A site built from helices, an exposed strand and short loops poses a mixed chemical problem: a binder must satisfy backbone hydrogen-bonding groups, cover nonpolar side chains and accommodate the charges around them. Here the site belongs to a transketolase-like TK C-terminal-containing protein from Bacteroidales, and the binder is a nanobody. All structures and binding outcomes are computed, with a model assessing predicted interfaces; none is measured.

Target sequence: MRPVDAPAVTLVANGSEVSLLMEVAALLAKEGVEARVVSVPSIGLFLDQPADYRKSVIPNNAPVFGLTAGLPSTLRSVVGPFGEVFGLDHFGASAPYKVLDEKFGFTPQAVLERVRLYMSK

Starting nanobody: DVQLVESGGGLVHPGGSLRLSCAASGRTSGIDAMGWFRQAPGKDREFVAAIVLSKGITYYADSVQGRFTISRDNDKNSVYLQMNSLKPEDTAVYYCAAFVSEELPPVVVFQFYWGRGTQVTVSS

Predicted structure:
């Protein structure tokens, strides 16, 4: 297997959001930031794989950012304890924040801004 | 695996032109986009130009817009970078890159592959 340069960030999605992450990766590339995109249609099947496999697909030596239209906890096990997940958050009495996510939308520019913020930490 | 081989680099005077070529071989069916990055001594690698192969949409860094043109040869999995009005600031190693989808069940991975680079030197 030929070596490939390590990505500056790995972008992970488990559904149709992969196409949005592909657009984000293109925007990052224009800025000189190399992103890997990983589509994980079955979280369970991915987590059943050996640790070597999982680390080769989603390296733990660079930022990992997950995008989901569902609850962020859906991707936590895939992105790891130091990764960031953007998604819907059902938080009981906190009424307005699903609305705020919808107002910012799942757009390439909005997601790019969150990825940049995460990487700057 | 995808292999990328650059050619066409060299020494040129300011205001001159060069045409870089990049040929892709191996599992080329998974290539979604190809492009060029460059790295000057002591600097980070920076984006130059890219083309999305399915639609032919092109992208350029601001610093090269209007001077460089990326194009492709559909029959040969090759891309070209026509560099006009070259400046000393364009001196760098130019790397071809490809953004490639790979099926690694149970996932699909999209990642960059890199050529070894070709030197472009713009000097009087």
């Amino acid at each position: 297997m030929r070596p490939v340069d390590a990505p500056a960030v790995t972008l992970v999605a488990n559904g149709s959001e992969v196409s949005l992450l592909m657009e984000v990766a293109a925007l990052l590339a224009k800025e000189g930031v190399e992103a890997r995109v990983v589509s994980v249609p079955s979280i369970g099947l991915f987590l059943d794989q050996p640790a070597d496999y999982r680390k080769s697909v989603i390296p733990n030596n660079a930022p990992v950012f997950g995008l989901t239209a569902g609850l962020p906890s859906t991707l936590r096990s895939v992105v790891g304890p130091f990764g960031e997940v953007f998604g819907l958050d059902h938080f009981g009495a906190s009424a307005p924040y699903k609305v705020l996510d919808e107002k910012f939308g799942f757009t390439p520019q909005a997601v790019l801004e969150r990825v940049r913020l995460y990487m700057s930490k | 695996d995808v292999q990328l081989v650059e050619s066409g680099g060299g020494l040129v005077h300011p205001g001159g032109s060069l045409r870089l070529s990049c040929a892709a071989s191996g599992r080329t069916s998974g290539i979604d986009a190809m492009g060029w990055f460059r790295q000057a001594p002591g600097k980070d690698r920076e984006f130059v130009a890219a083309i999305v192969l399915s639609k032919g949409i092109t992208y350029y860094a601001d610093s090269v817009q209007g001077r460089f043109t990326i194009s492709r040869d559909n029959d040969k999995n090759s891309v070209y970078l026509q560099m006009n009005s070259l400046k000393p600031e364009d001196t760098a190693v130019y790397y071809c890159a490809a953004f490639v989808s790979e099926e690694l069940p149970p996932v699909v991975v999209f990642q960059f592959y890199w050529g070894r680079g070709t030197q472009v030197t713009v000097s009087s």

Numbering runs sequentially along each chain, not by an antibody scheme. Initially the binder's CDR3 loop makes most of the contacts, pairing its backbone with target V37 and S39.

Q: What does V108->G/F112->W do to the starting design?

A: It underperforms in silico, so the start is retained. In CDR3, G108 keeps the backbone hydrogen bond to target S39, while W112 holds target E34 but loses A29. Binder V109 also leaves target V38. Glycine may loosen the paired strand, though the mutations' effects cannot be separated.

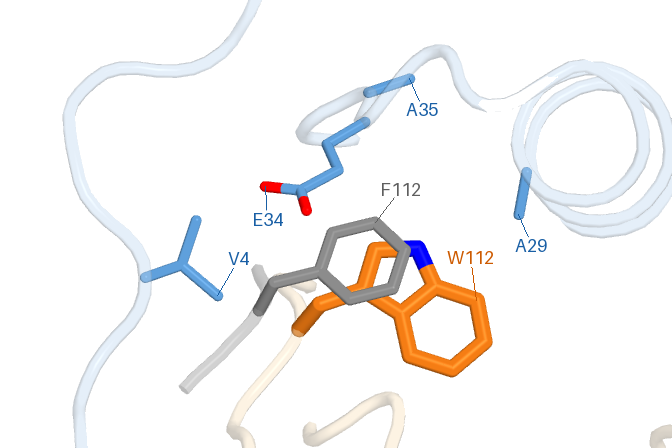
Binder F112->W near target A29 and E34, with the old side chain gray, the new one orange and target residues blue. The close-ups each come from a single predicted structure, whose polar contacts are dashed; a bond that most other predictions lack is treated as absent in the text.

Q: How does V107->M/Y113->F fare?

A: The calculation strongly disfavors it, and it is dropped. In CDR3, V107 sits among target V38, V40, F46 and V57, while Y113 only grazes target V4. The variant cannot be placed reliably, so its contacts are unknown. Methionine may be too long for that nonpolar pocket.

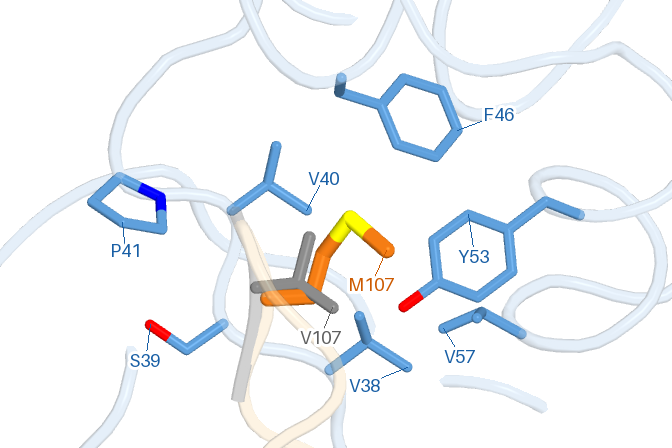
Binder V107->M beside target V38, V40, F46 and V57.

Q: What follows from F99->I/L104->F?

A: This CDR3 pair comes out far behind the start in the prediction. Binder F99 lies against target M22, and the backbone of binder L104 hydrogen-bonds to target Y53. No trustworthy complex emerges to show whether losing one ring or adding the other is responsible.

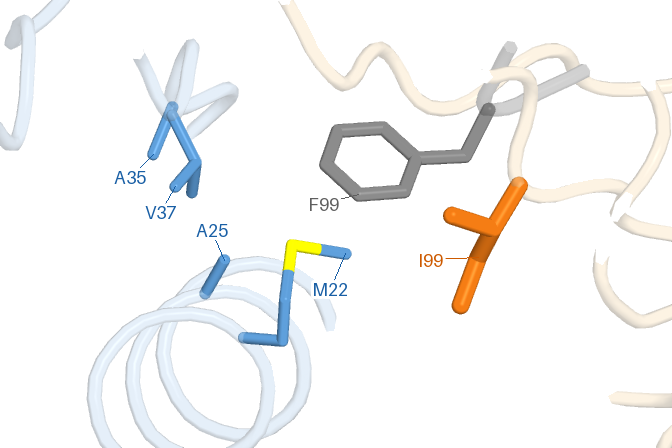
Binder F99->I with target M22, A25 and V37.

Q: How does D32->N/L104->D compare with the start?

A: It outperforms the start in silico and becomes the best design so far. In CDR3, D104 keeps the backbone bond to target Y53, rests against that residue and adds a salt bridge with target R2. In CDR1, N32 settles onto target M22, which aspartate only brushes. Binder V109 and Q111 lose packing against target V38 and R36, respectively. Pairing a charge with arginine and removing one beside methionine could both help.

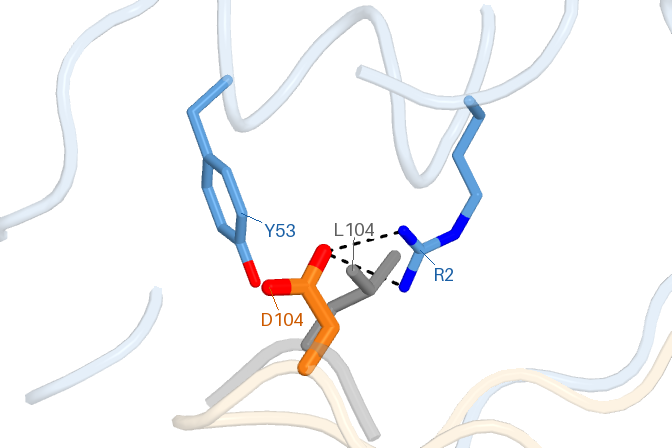
Binder L104->D alongside target R2 and Y53.

Q: With N32 and D104 carried forward, what does F99->M/V109->W do?

A: It is predicted to be highly deleterious and is discarded. Before the change, binder F99 covers target M22 and A25, and binder V109 touches target R36. With no dependable placement for the variant, crowding by tryptophan and loss of the ring at 99 remain conjectural causes.

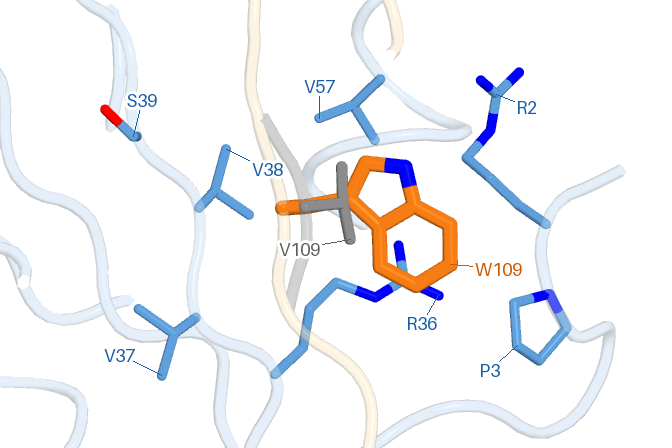
Binder V109->W near target R2, P3, R36 and V38.

Q: What about F99->M/P105->T?

A: The modelled interaction gets much weaker, so neither mutation stays. Binder M99 reaches target M22 but no longer A25, and binder N32 loses its hold on M22. CDR3 position 105 skims target Y53 either way. A flat ring may suit the helix carrying M22 better than a flexible chain, or proline may brace the loop.

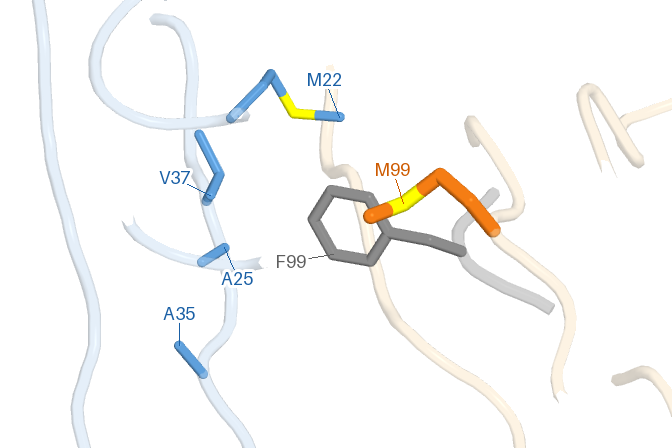
Binder F99->M next to target M22 and A25.

Q: Where does P106->H/V109->D land?

A: Far behind the best design so far in the prediction. In CDR3, P106 nestles against target L45, F46, Q49 and Y53, and V109 against target R36. The variant's binding geometry is unresolved. Histidine may spoil proline's compact fit, and nothing shows aspartate pairing with the arginine.

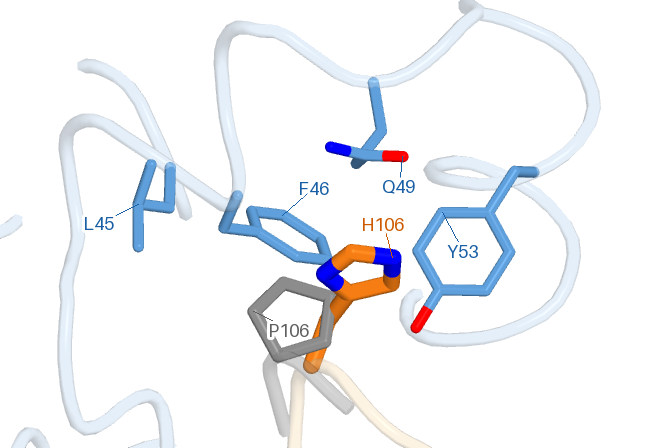
Binder P106->H among target L45, F46, Q49 and Y53.

Q: What is the effect of P105->M/F110->L?

A: It is predicted to be roughly neutral and is not adopted. Binder M105, like proline, hardly meets target Y53. In CDR3, L110 gives up target V18 but retains M22, V37 and the backbone bond to V37. Leucine apparently preserves enough nonpolar coverage.

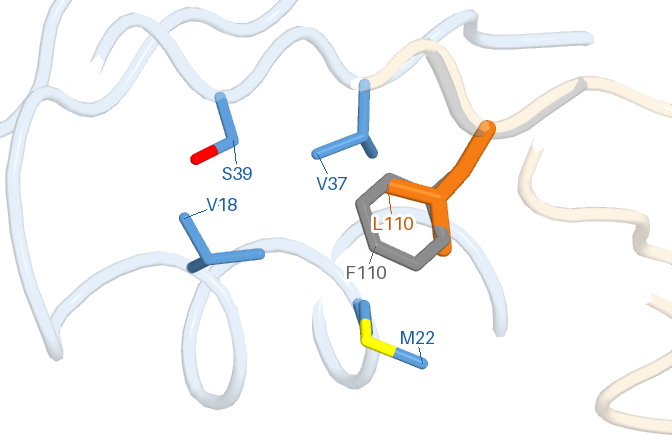
Binder F110->L facing target V18, M22 and V37.

Q: How does the calculation treat F99->W/F112->W?

A: It finds little difference, leaving the best design so far unchanged. Binder W99 keeps target A25 and trades M22 for V37, while binder N32 also loses M22. Binder W112 touches target A29 and E34, as phenylalanine does. The larger rings seem tolerated, perhaps because gains and losses cancel.

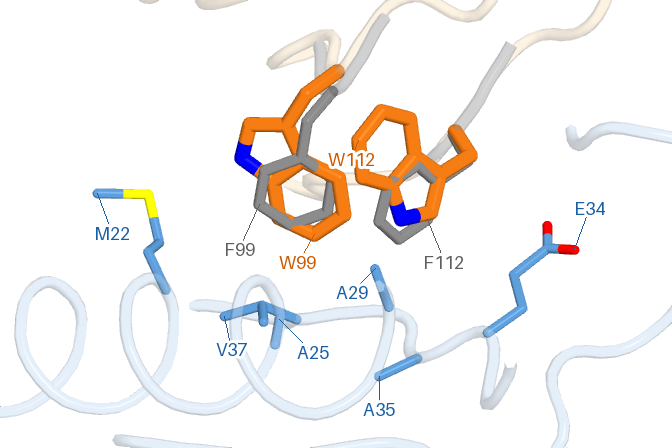
Binder F99->W/F112->W with target M22, A25, A29, E34 and V37.

Q: What comes of V107->Y/F110->G?

A: It underperforms badly in silico and is set aside. Binder V107 occupies the pocket of target V38, V40, F46 and V57, and binder F110 covers target V18, M22 and V37. The variant yields no reliable arrangement to inspect. Tyrosine could overfill the pocket, while glycine strips away a nonpolar side chain and could slacken the backbone paired with target V37.

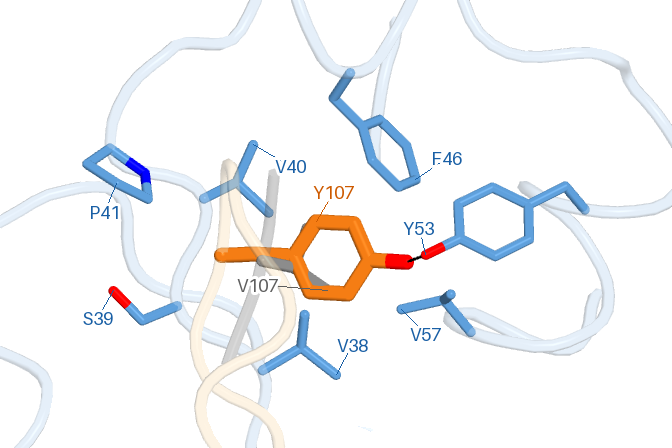
Binder V107->Y with target V38, V40, F46, Y53 and V57.

Q: What happens with A33->L/F110->Y?

A: The modelled interaction gets stronger, and both mutations are kept. In CDR1, L33 reaches target A26, whereas alanine has no stable contact. Binder Y110 preserves phenylalanine's contacts with target V18, M22 and V37. Binder F47 and Y59 gain target A29 and A26, respectively, and binder K55 forms a salt bridge with target E23. Meanwhile binder F112 leaves target A29, and binder W114 loses its hydrogen bond to target E34. Leucine may fill a gap and reseat the nanobody on the helix, but its contribution is not isolated.

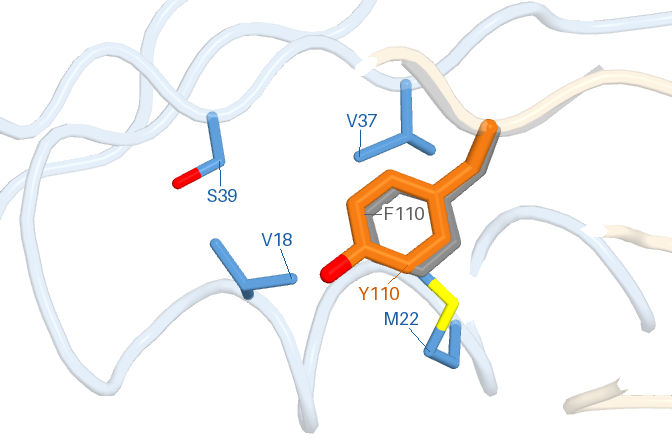
Binder F110->Y beside target V18, M22 and V37.

Q: With L33 and Y110 in place, how does Y59->K/D104->E do?

A: It is disfavored by the calculation and goes no further. In CDR2, Y59 rests on target A26 and L27, whereas lysine finds no lasting partner. Binder E104 keeps the salt bridge to target R2 and the backbone bond to target Y53, but loses aspartate's packing against both. The recent gains at binder L33, F47 and K55 disappear, while binder F112 and W114 recover their lost contacts. The tyrosine may help hold the nanobody against the helix.

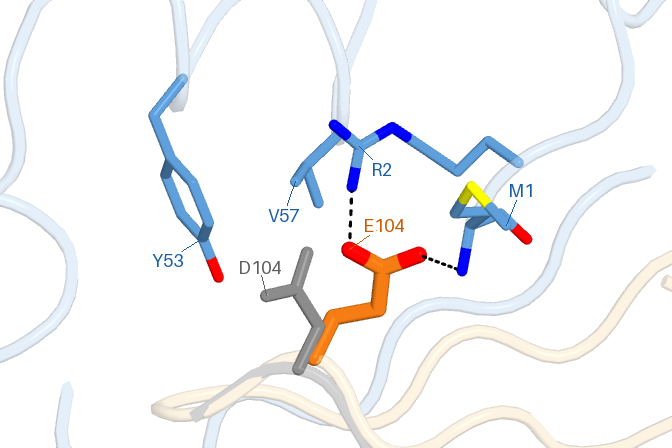
Binder D104->E near target R2 and Y53.

Q: What is the result of V109->W/Y110->F?

A: The pair is predicted to be strongly deleterious, so the best design so far stands. Binder W109 adds target R2, P3 and V38 to valine's contact with R36, and binder F110 makes the same contacts as tyrosine. These contacts do not explain the drop. Both variants containing W109 fare very poorly, hinting at strain from its bulk, although the lost hydroxyl at 110 could also matter.

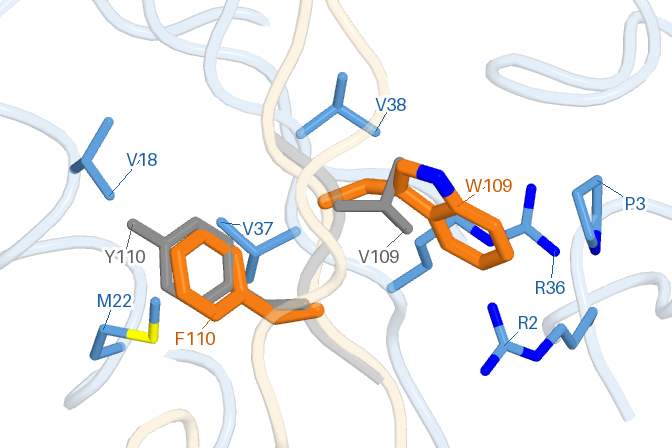
Binder V109->W/Y110->F with target R2, P3, V18, M22, R36, V37 and V38.

Q: How does F99->Y/V108->E compare?

A: It comes out far behind in the prediction and is rejected. Binder Y99 retains target M22, A25 and V37 and adds hydrogen bonds to the backbone of target A35 and V37. Binder E108 keeps valine's backbone bond to target S39. No lost contact accounts for the outcome. Burying a hydroxyl may cost more than its bonds repay, or glutamate may support the strand less well than valine.

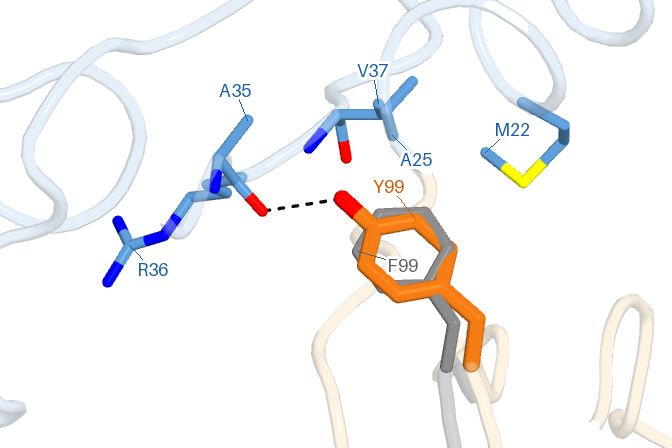
Binder F99->Y next to target M22, A25, A35 and V37.

Q: What does V107->T/F112->W do?

A: It is favored by the calculation, and both mutations are retained. Binder T107 keeps target V38, F46 and V57, gives up V40 and hydrogen-bonds to target Y53. Binder W112 adds target A29 to its contact with E34. Elsewhere, binder L33 and Q111 gain packing with target M22 and R36, respectively, and binder D62 forms a salt bridge with target K30. Threonine plausibly fits because it has valine's shape plus a hydroxyl. W112 also appears in a losing and a neutral variant, so its role is uncertain.

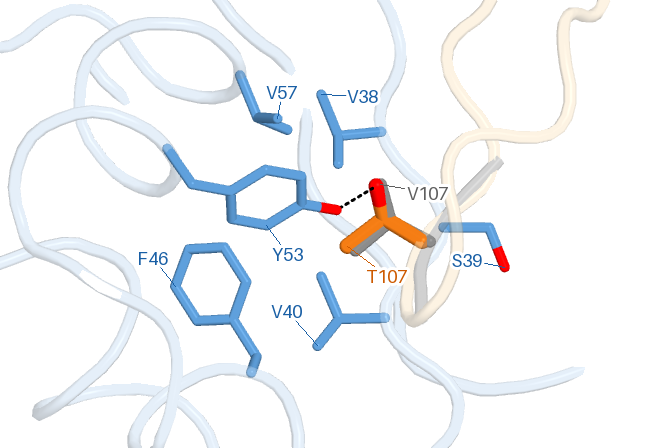
Binder V107->T among target V38, V40, F46, Y53 and V57.

This variant is the best overall and far outperforms the start in silico. It carries D32->N/A33->L/L104->D/V107->T/F110->Y/F112->W.

Final nanobody: DVQLVESGGGLVHPGGSLRLSCAASGRTSGINLMGWFRQAPGKDREFVAAIVLSKGITYYADSVQGRFTISRDNDKNSVYLQMNSLKPEDTAVYYCAAFVSEEDPPTVVYQWYWGRGTQVTVSS

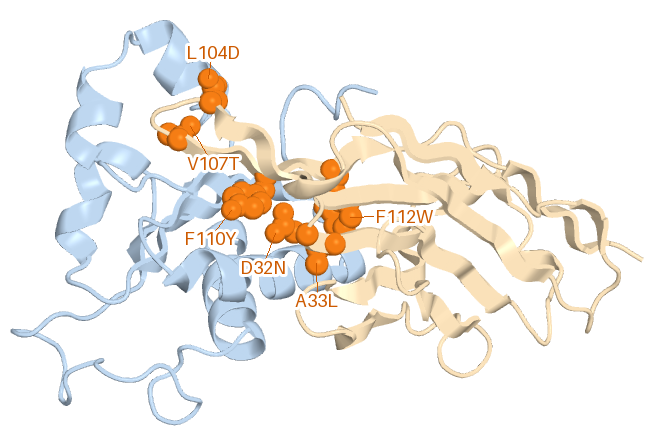
The final complex, with the target pale blue, the binder pale orange and side chains that differ from the start as orange spheres.

Against this target, the predictions favor a CDR3 whose backbone at 108 and 110 pairs with target S39 and V37. Around that pairing they favor compact side chains: binder P106 against target L45, F46, Q49 and Y53, a small branched residue such as threonine at 107, and valines at 108 and 109. Target M22 and V37 suit broad nonpolar coverage from binder F99 and Y110, with tryptophan apparently tolerated at 99 and leucine at 110. An aromatic residue at binder 112 covers target A29 and E34. Binder D104 lies against target Y53, although its salt bridge to target R2 is absent from the final model.

Beyond CDR3, the favored design covers target M22, A26 and L27 with binder N32, L33 and Y59, and pairs binder R45, K55 and D62 with target E34, E23 and K30, respectively. Because mutations always come in pairs here, individual preferences remain inferences. With that caution, the predictions argue against larger side chains at binder 106 and 107, glycine or glutamate at 108, tryptophan or aspartate at 109, glycine at 110, lysine at 59, and isoleucine, methionine or tyrosine at 99.